Mutating a minibinder against a Hymenobacter nucleotide kinase

The target was a nucleotide kinase from Hymenobacter, or possibly one domain of it: MVIHLLSGPIRSGKTTRLRRWAAGRPDVAGLLMPTDAHGRRYFLDMATGLQWPASARPGQWPVVSIGRFQFAPAAFGWANAALSGAAEAPPAWLVVDEIGPLELRGAGLAPALRQLLEAETRPQHLVLVVRAALVEQVMQHFGLARWPVVPFREQR

The starting design was a 70-residue minibinder: MEETKNEIIDFIKDHYEGKDAYALSKNLAKVLKMVENGDDKGDIVKEIRDFFKKNGFASELEKLFLKLAD

Structure prediction before any mutation:
């Protein structure tokens, strides 16, 4: 397995790049976290096109906060199920958007990512979206140096 | 059947979460694809009934899924 890190500042268009790159490619699956026109985050299952709200509804409790954004904890159950399902019959390219502060605390997408990294059968390529400032922490936390790690590049 | 699809999505969001919400979402997508492909109504009904029997999800939601078949 080769790990491809897609890193950059917040709102640097990483999700849009991944959607564009994956368009028309049958060998790509995974989970994206786009933002809708109202600034709300949602999960997108790339293989099925299924979507699920990630942002907490108004008045919803409990919530998970990252900066000013409030996430519904149950939405990560949906997201982890989607990633775990992909890991059972892994594609050539598996995308995980995004690994950040929640995952460094063992929450968010960390359960499905750890399961994937420890599975007998893994994708040939794993694309991880990570903020530039968190790359070293994420590599250490998940032990990613066990595999070749390269910068993500849209093919030429 | 956009109304029925939206009713199903709302029901899932209101009553289910986590792995169950994902499983229901995935079966909805499968059923909608079968309808789009023009699959036999009997096959679509069987897919829905087998899925709900296996997972034990709400009968009210099963009835909504069955509306997608006709």
């Amino acid at each position: 397995m080769v790990i491809h890190l897609l890193s950059g500042p917040i709102r640097s268009g990483k999700t849009t790049r991944l959607r564009r790159w994956a368009a028309g490619r049958p060998d790509v699956a995974g989970l994206l976290m786009p933002t809708d026109a109202h600034g709300r985050r949602y999960f997108l299952d790339m293989a099925t096109g299924l979507q699920w709200p990630a942002s907490a509804r108004p008045g919803q409790w409990p919530v998970v906060s990252i900066g000013r954004f409030q996430f519904a904890p149950a939405a990560f159950g949906w997201a982890n199920a989607a990633l775990s399902g992909a890991a059972e019959a892994p594609p050539a390219w598996l995308v995980v958007d995004e690994i950040g502060p929640l995952e460094l605390r063992g929450a968010g997408l960390a359960p499905a990512l750890r399961q994937l990294l420890e599975a007998e059968t893994r994708p040939q390529h794993l694309v991880l979206v990570v903020r530039a400032a968190l790359v070293e922490q994420v590599m250490q936390h998940f032990g990613l140096a066990r595999w070749p790690v390269v910068p993500f590049r849209e093919q030429r | 059947m956009e109304e029925t699809k939206n009713e199903i999505i709302d029901f899932i969001k209101d009553h289910y979460e986590g792995k169950d919400a994902y499983a229901l979402s995935k079966n909805l997508a499968k059923v909608l694809k079968m309808v789009e492909n023009g699959d036999d109504k009997g096959d679509i009904v069987k897919e829905i009934r087998d899925f709900f029997k296996k997972n034990g999800f709400a009968s009210e939601l099963e009835k909504l899924f069955l509306k997608l078949a006709d």

All structures and outcomes described here were computed predictions, and real binding may differ.

The first round changed Asn27 to Met in the binder's second helix, and predicted binding stayed about the same. The starting design had no reliable placement on the target, and trading a polar amide for a flexible hydrophobic side chain did not give it one. The mutation was not kept.

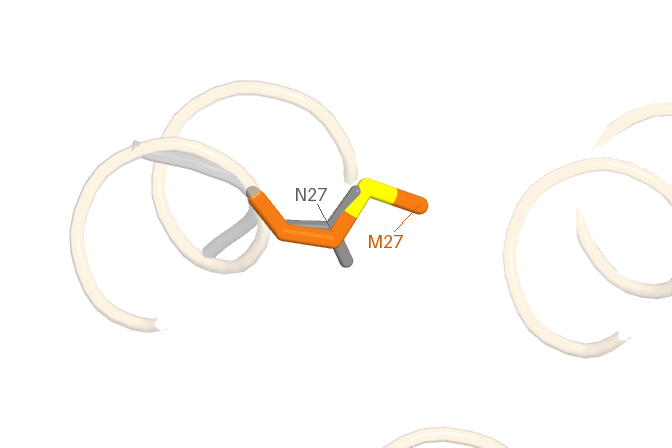
Binder Asn27 to Met, with the old side chain gray and the new one orange; target residues, blue in close-ups, are too distant to appear here. In every panel, a dashed line is a polar contact in that particular model; some don't hold up in repeat predictions, and the text doesn't count them.

Round two changed Glu17 to Asp in a binder loop, which was expected to leave affinity essentially unchanged. The shorter side chain carried the same charge and only grazed the target's Ala74, probably too little contact to matter. The starting sequence remained the best design so far.

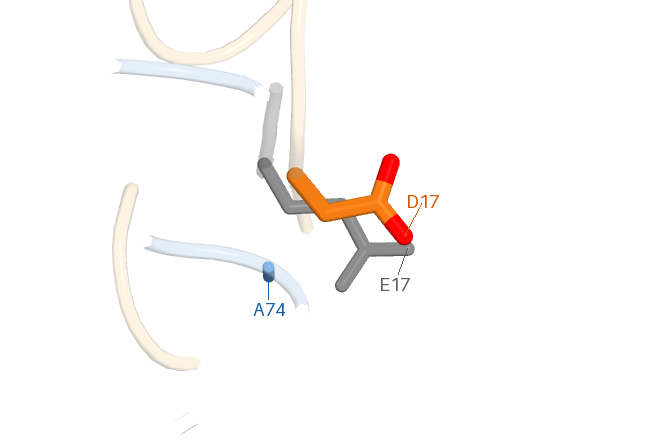
Binder Glu17 to Asp, beside target Ala74.

In round three, Tyr22 to Asp in the binder's second helix made predicted binding weaker. Neither version could be placed with confidence, so no contact explained the result. Chemically, a broad aromatic surface had given way to a small charged group that is costly to bury.

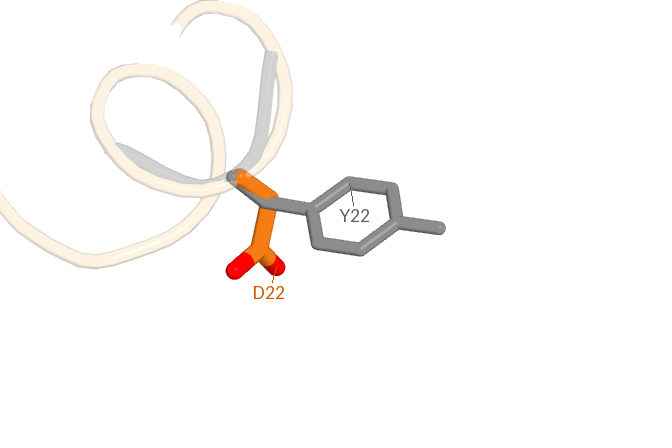
Binder Tyr22 to Asp, with the old binder laid onto the new pose and no target residue near enough to draw.

Round four combined Gly18 to Leu in the binder's loop with Ser25 to Tyr in its second helix, and the variant was predicted to bind worse. Both mutations added bulk, but with the binding mode still unresolved, neither could be singled out. Both were dropped.

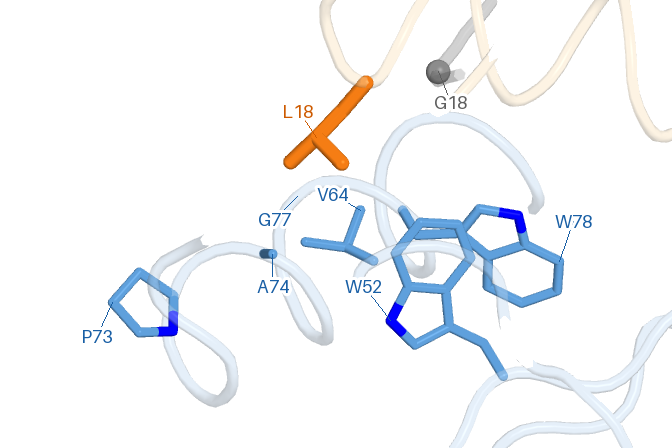
Binder Gly18 to Leu, with target residues including Trp52, Pro73, Ala74 and Trp78.

Round five paired Lys13 to Met in the binder's first helix with Tyr22 to Trp in its second, and together they were expected to enhance affinity. A defined interface now appeared. Met13 lay against the target's Trp52 and Pro53, both strand residues, while Trp22 rested on Trp78, Ala81 and Ala82 of a target helix.

Methionine has roughly the reach of lysine without the charge, which suits packing against rings, and a broad indole can cover the shallow surface that alanines leave on a helix. Either mutation or both could have supplied the gain. The double mutant became the best design so far.

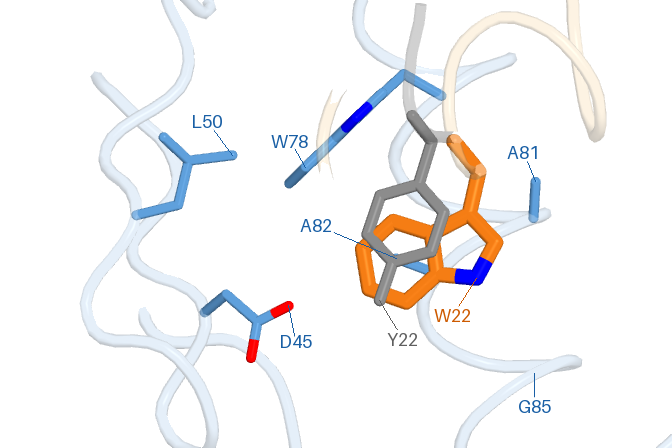
Binder Tyr22 to Trp, with target residues including Trp78, Ala81, Ala82 and Gly85.

On that background, round six changed Ile9 to Leu and Ile12 to Met in the binder's first helix. Predicted binding was much weaker. Both isoleucines had packed against the target's Trp52, with Ile9 also reaching Pro53, and the variant lost its clear placement. Since the replacements were also hydrophobic, side-chain shape seemed to matter at one or both positions.

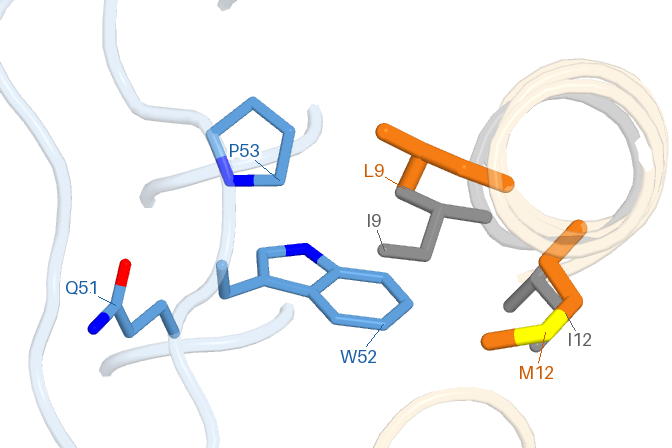
Binder Ile9 to Leu and Ile12 to Met, overlaid on the earlier pose beside target Gln51, Trp52 and Pro53.

Ser25 to Leu, in the binder's second helix, came in round seven and was expected to reduce affinity sharply. The serine had fitted against the target's Trp52 and Trp78 and formed a hydrogen bond to Trp78. With leucine, no dependable complex emerged. Two tryptophans might seem to invite a hydrophobic partner, but leucine has no hydroxyl and probably needed more room than they allowed.

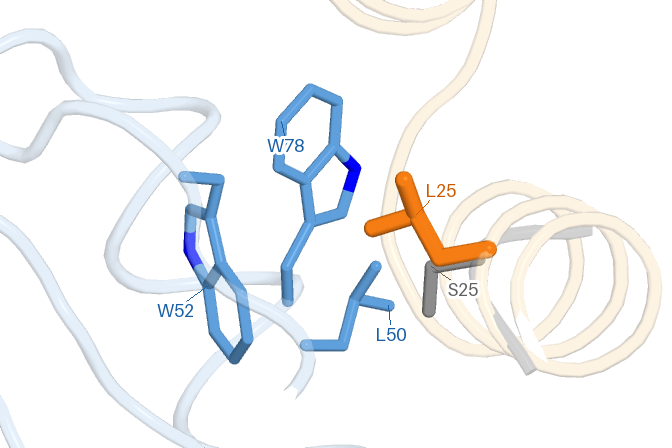
Binder Ser25 to Leu, near target Leu50, Trp52 and Trp78.

Round eight changed the binder's Trp22 to Ile, giving what was expected to be a much weaker binder. The indole had spanned the target's Trp78, Ala81 and Ala82, whereas the isoleucine variant had no settled position. A short, branched side chain presumably could not cover that stretch of helix, however hydrophobic it was.

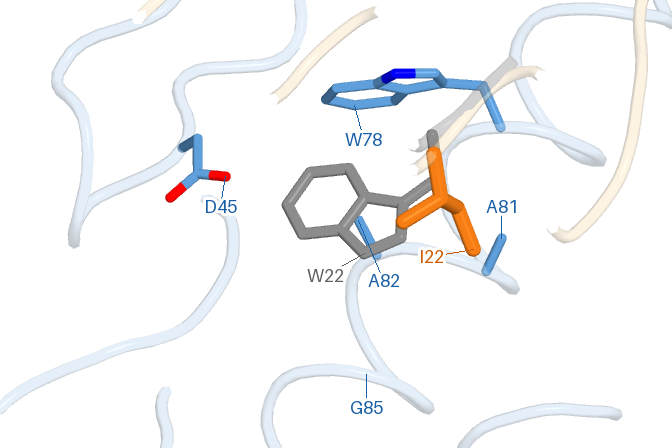
Binder Trp22 to Ile, overlaid on the earlier pose near target Trp78, Ala81 and Ala82.

In round nine, Asp10 to Glu in the binder's first helix made little difference to predicted binding. Aspartate had formed a salt bridge with Arg57 in a target loop, while the longer glutamate only brushed that arginine. This suggested that the bridge from position 10 contributed little. The glutamate was not carried forward.

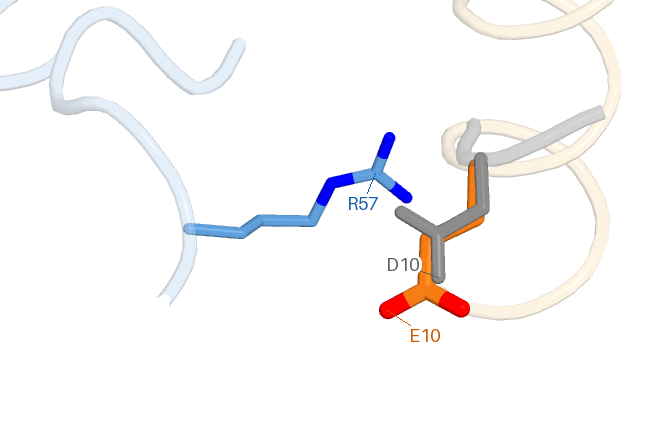
Binder Asp10 to Glu, beside target Arg57.

Round ten made two mutations in the binder's second helix, Trp22 to Thr and Ala29 to Leu, and the result was predicted to bind far worse. Trp22 had covered the target helix around Trp78, and Ala29 had sat against the target's Thr48 and Leu50. The variant could not be placed reliably. Losing the indole was a plausible cause given round eight, although crowding at position 29 could also have contributed.

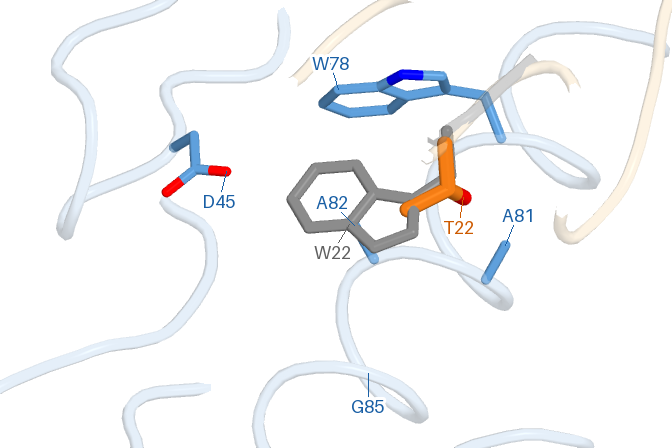
Binder Trp22 to Thr, overlaid on the earlier pose near target Trp78, Ala81 and Ala82.

Round eleven combined Asp14 to Val in the binder's first helix with Ser25 to Thr in its second. Predicted binding was weaker, and the pose became uncertain. Valine could not keep the salt bridge that Asp14 had made with the target's Arg57. Threonine retained a hydroxyl but added a methyl group where serine had fitted against the target's Trp52 and Trp78. The two effects could not be separated.

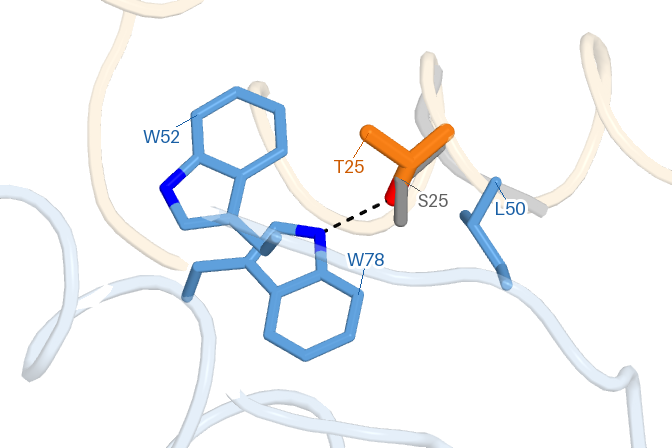
Binder Ser25 to Thr, near target Leu50, Trp52 and Trp78.

Ala21 to Leu in the binder's second helix, tried in round twelve, was expected to reduce affinity greatly. Alanine had made only glancing contact with the target's Trp78, and the leucine variant had no well-defined binding mode. A light contact need not mean spare room, and the small side chain may have been what let the helix approach closely.

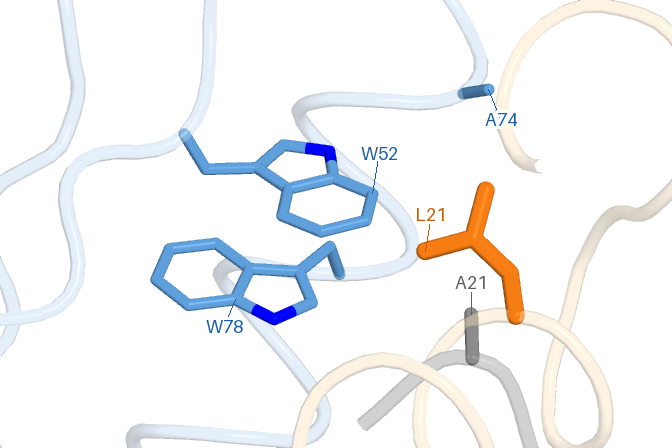
Binder Ala21 to Leu, near target Trp52, Ala74 and Trp78.

Round thirteen put Ile9 to Leu together with Asp14 to Asn, both in the binder's first helix, and predicted binding was far weaker. Ile9 had lain on the target's Trp52 and Pro53, and Asp14 had paired with its Arg57, but the variant's contacts could not be established. Asparagine removed the charge and leucine moved the branch point. Leu9 had now appeared in two large losses, which cast suspicion on it, though it was never tested alone.

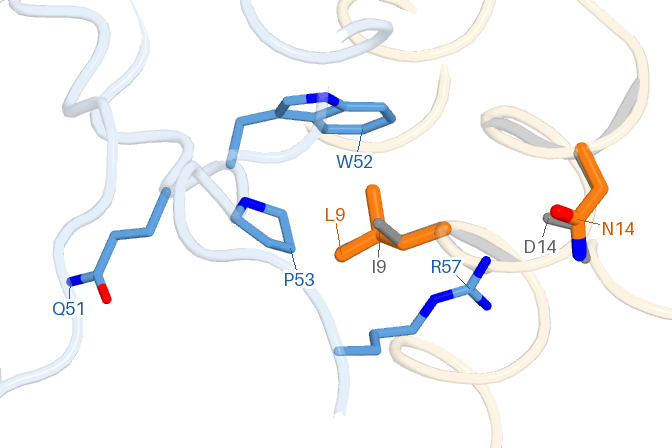
Binder Ile9 to Leu and Asp14 to Asn, overlaid on the earlier pose with target Gln51, Trp52, Pro53 and Arg57.

With the binder's Met13 to Phe in round fourteen, the design was predicted to bind worse. Phenylalanine kept methionine's contacts with the target's Trp52 and Pro53 and added Ala72 and Ala75, so the contacts alone did not explain the loss. Perhaps the rigid ring fitted less comfortably than a flexible chain. Met13 stayed.

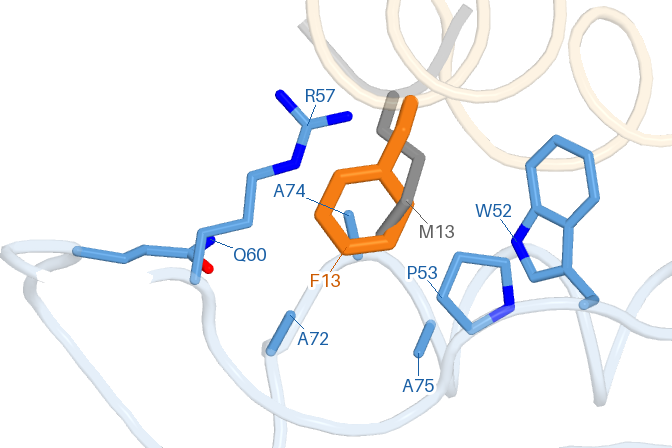
Binder Met13 to Phe, with target residues including Trp52, Pro53, Ala72 and Ala75.

Round fifteen changed the binder's Trp22 to Phe, and this was expected to be a weaker binder. The packing on the target's Trp78, Ala81 and Ala82 gave way to an uncertain pose. The penalty was smaller than with isoleucine, consistent with a single aromatic ring replacing part of the indole's broad, flat surface.

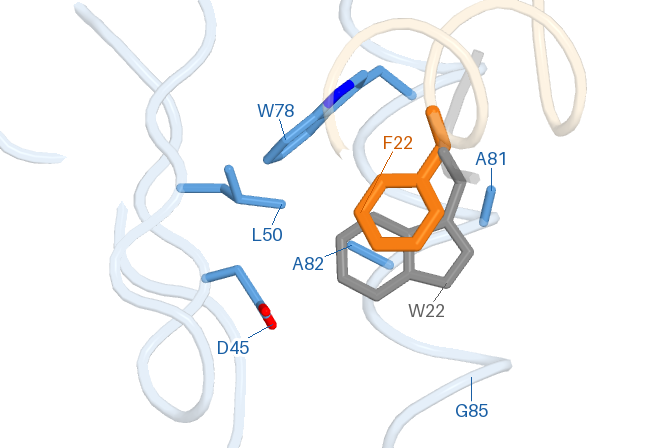
Binder Trp22 to Phe, with target residues including Trp78, Ala81, Ala82 and Gly85.

In round sixteen, the binder's Ala21 to Phe weakened predicted binding. Where alanine had just reached the target's Trp78, phenylalanine left the binder without a convincing placement. It cost less than leucine had, so the penalty did not simply follow size, but both results pointed toward a small residue here.

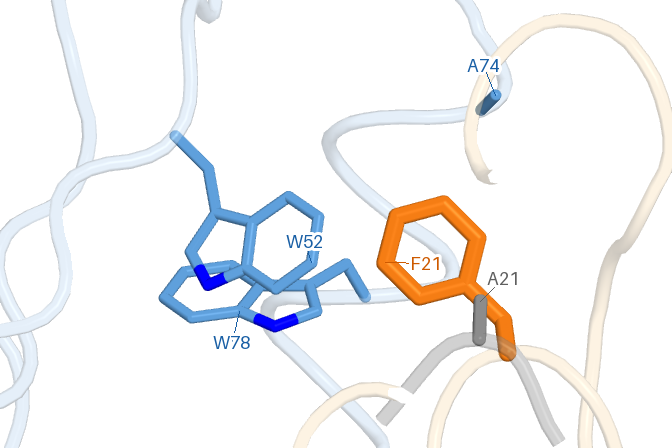
Binder Ala21 to Phe, near target Trp52, Ala74 and Trp78.

Round seventeen changed Asp10 to Trp in the binder's first helix, a mutation expected to enhance affinity greatly. In place of the salt bridge to the target's Arg57, the indole packed against that same arginine and against the target's Pro53 and Ala72. The binder's Met13 also gained contact with target Ala74.

An arginine offers an aliphatic stem and a flat guanidinium group as well as a charge, and both can suit an aromatic partner. With proline and alanine alongside, covering this patch was probably worth more than the ion pair. The variant became the best design so far, carrying Trp10, Met13 and Trp22.

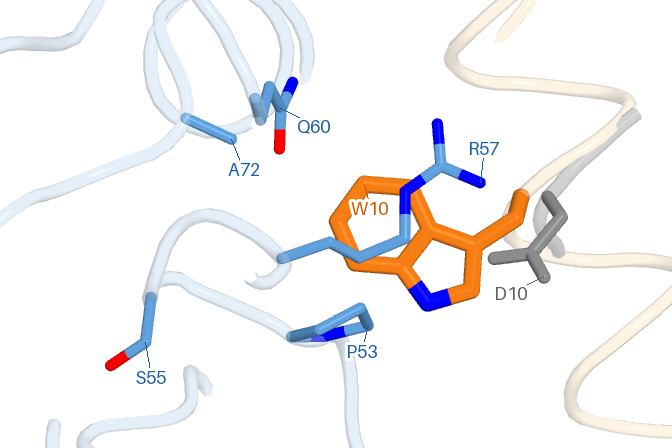
Binder Asp10 to Trp, among target Pro53, Ser55, Arg57, Gln60 and Ala72.

Round eighteen changed Leu28 to Tyr in the binder's second helix, and predicted binding was stronger. Both side chains lay against the target's Leu50. Elsewhere, binder Met13 lost contact with target Pro53, and binder Ala29 with target Thr48. The ring may have covered Leu50 better, but the contacts offered no clear explanation. Tyr28 was kept in the best design so far.

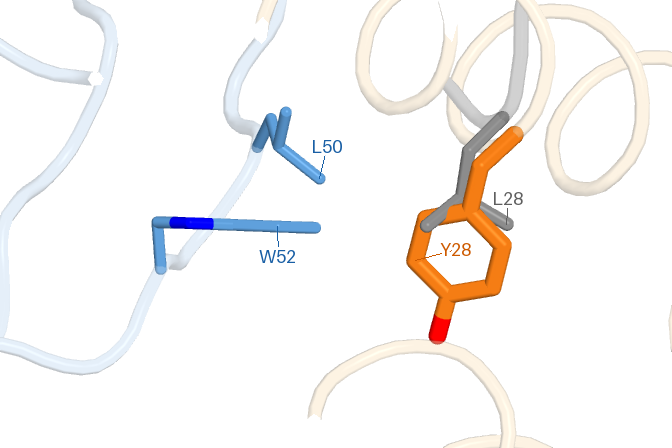
Binder Leu28 to Tyr, beside target Leu50 and Trp52.

In round nineteen, Ala23 to Leu in the binder's second helix left expected affinity about where it was. Neither residue made a consistent contact with the target, so the added hydrophobic surface apparently had no partner. Alanine was retained.

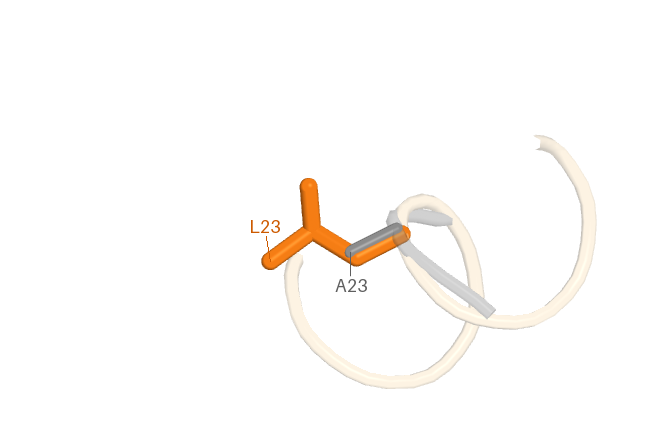
Binder Ala23 to Leu, with no target residue near enough to draw.

The best design overall came from round eighteen and carried Asp10 to Trp, Lys13 to Met, Tyr22 to Trp and Leu28 to Tyr. It had a confidently modelled interface and was predicted to bind far better than the starting design.

Its sequence was: MEETKNEIIWFIMDHYEGKDAWALSKNYAKVLKMVENGDDKGDIVKEIRDFFKKNGFASELEKLFLKLAD

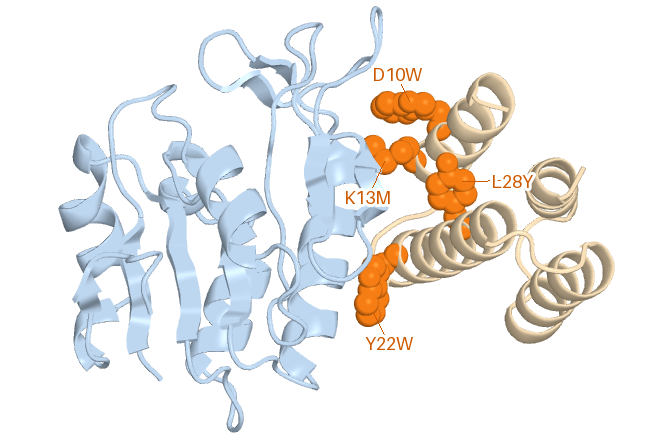
The final complex, with the target pale blue, the binder pale orange and side chains that differ from the start as orange spheres.

For this target, the predictions favored a largely hydrophobic, two-helix face fitted around the target's Trp52 and Trp78. On the binder's first helix, they favored tryptophan over an acidic residue at position 10, where it finally covered the target's Pro53, Arg57, Gln60 and Ala72. At position 13, flexible methionine was preferred to phenylalanine and ended against the target's Trp52, Ala74 and Ala75. The binder's Ile9 and Ile12 on target Trp52, and its Asp14 paired with target Arg57, also looked worth preserving, although they were changed only in double mutants.

On the binder's second helix, the predictions favored tryptophan at position 22, lying across the target's Trp78, Ala81, Ala82 and Gly85, and a small serine at 25 hydrogen bonded to that same Trp78. Alanine was preferred at 21, and tyrosine at 28, where it shared the target's Leu50 with binder Ala29. The predictions argued against shrinking residue 22, enlarging residue 21 or 25, and treating hydrophobic side chains of similar size as interchangeable. Added hydrophobic bulk away from the interface, at 23 or 27, brought no predicted benefit.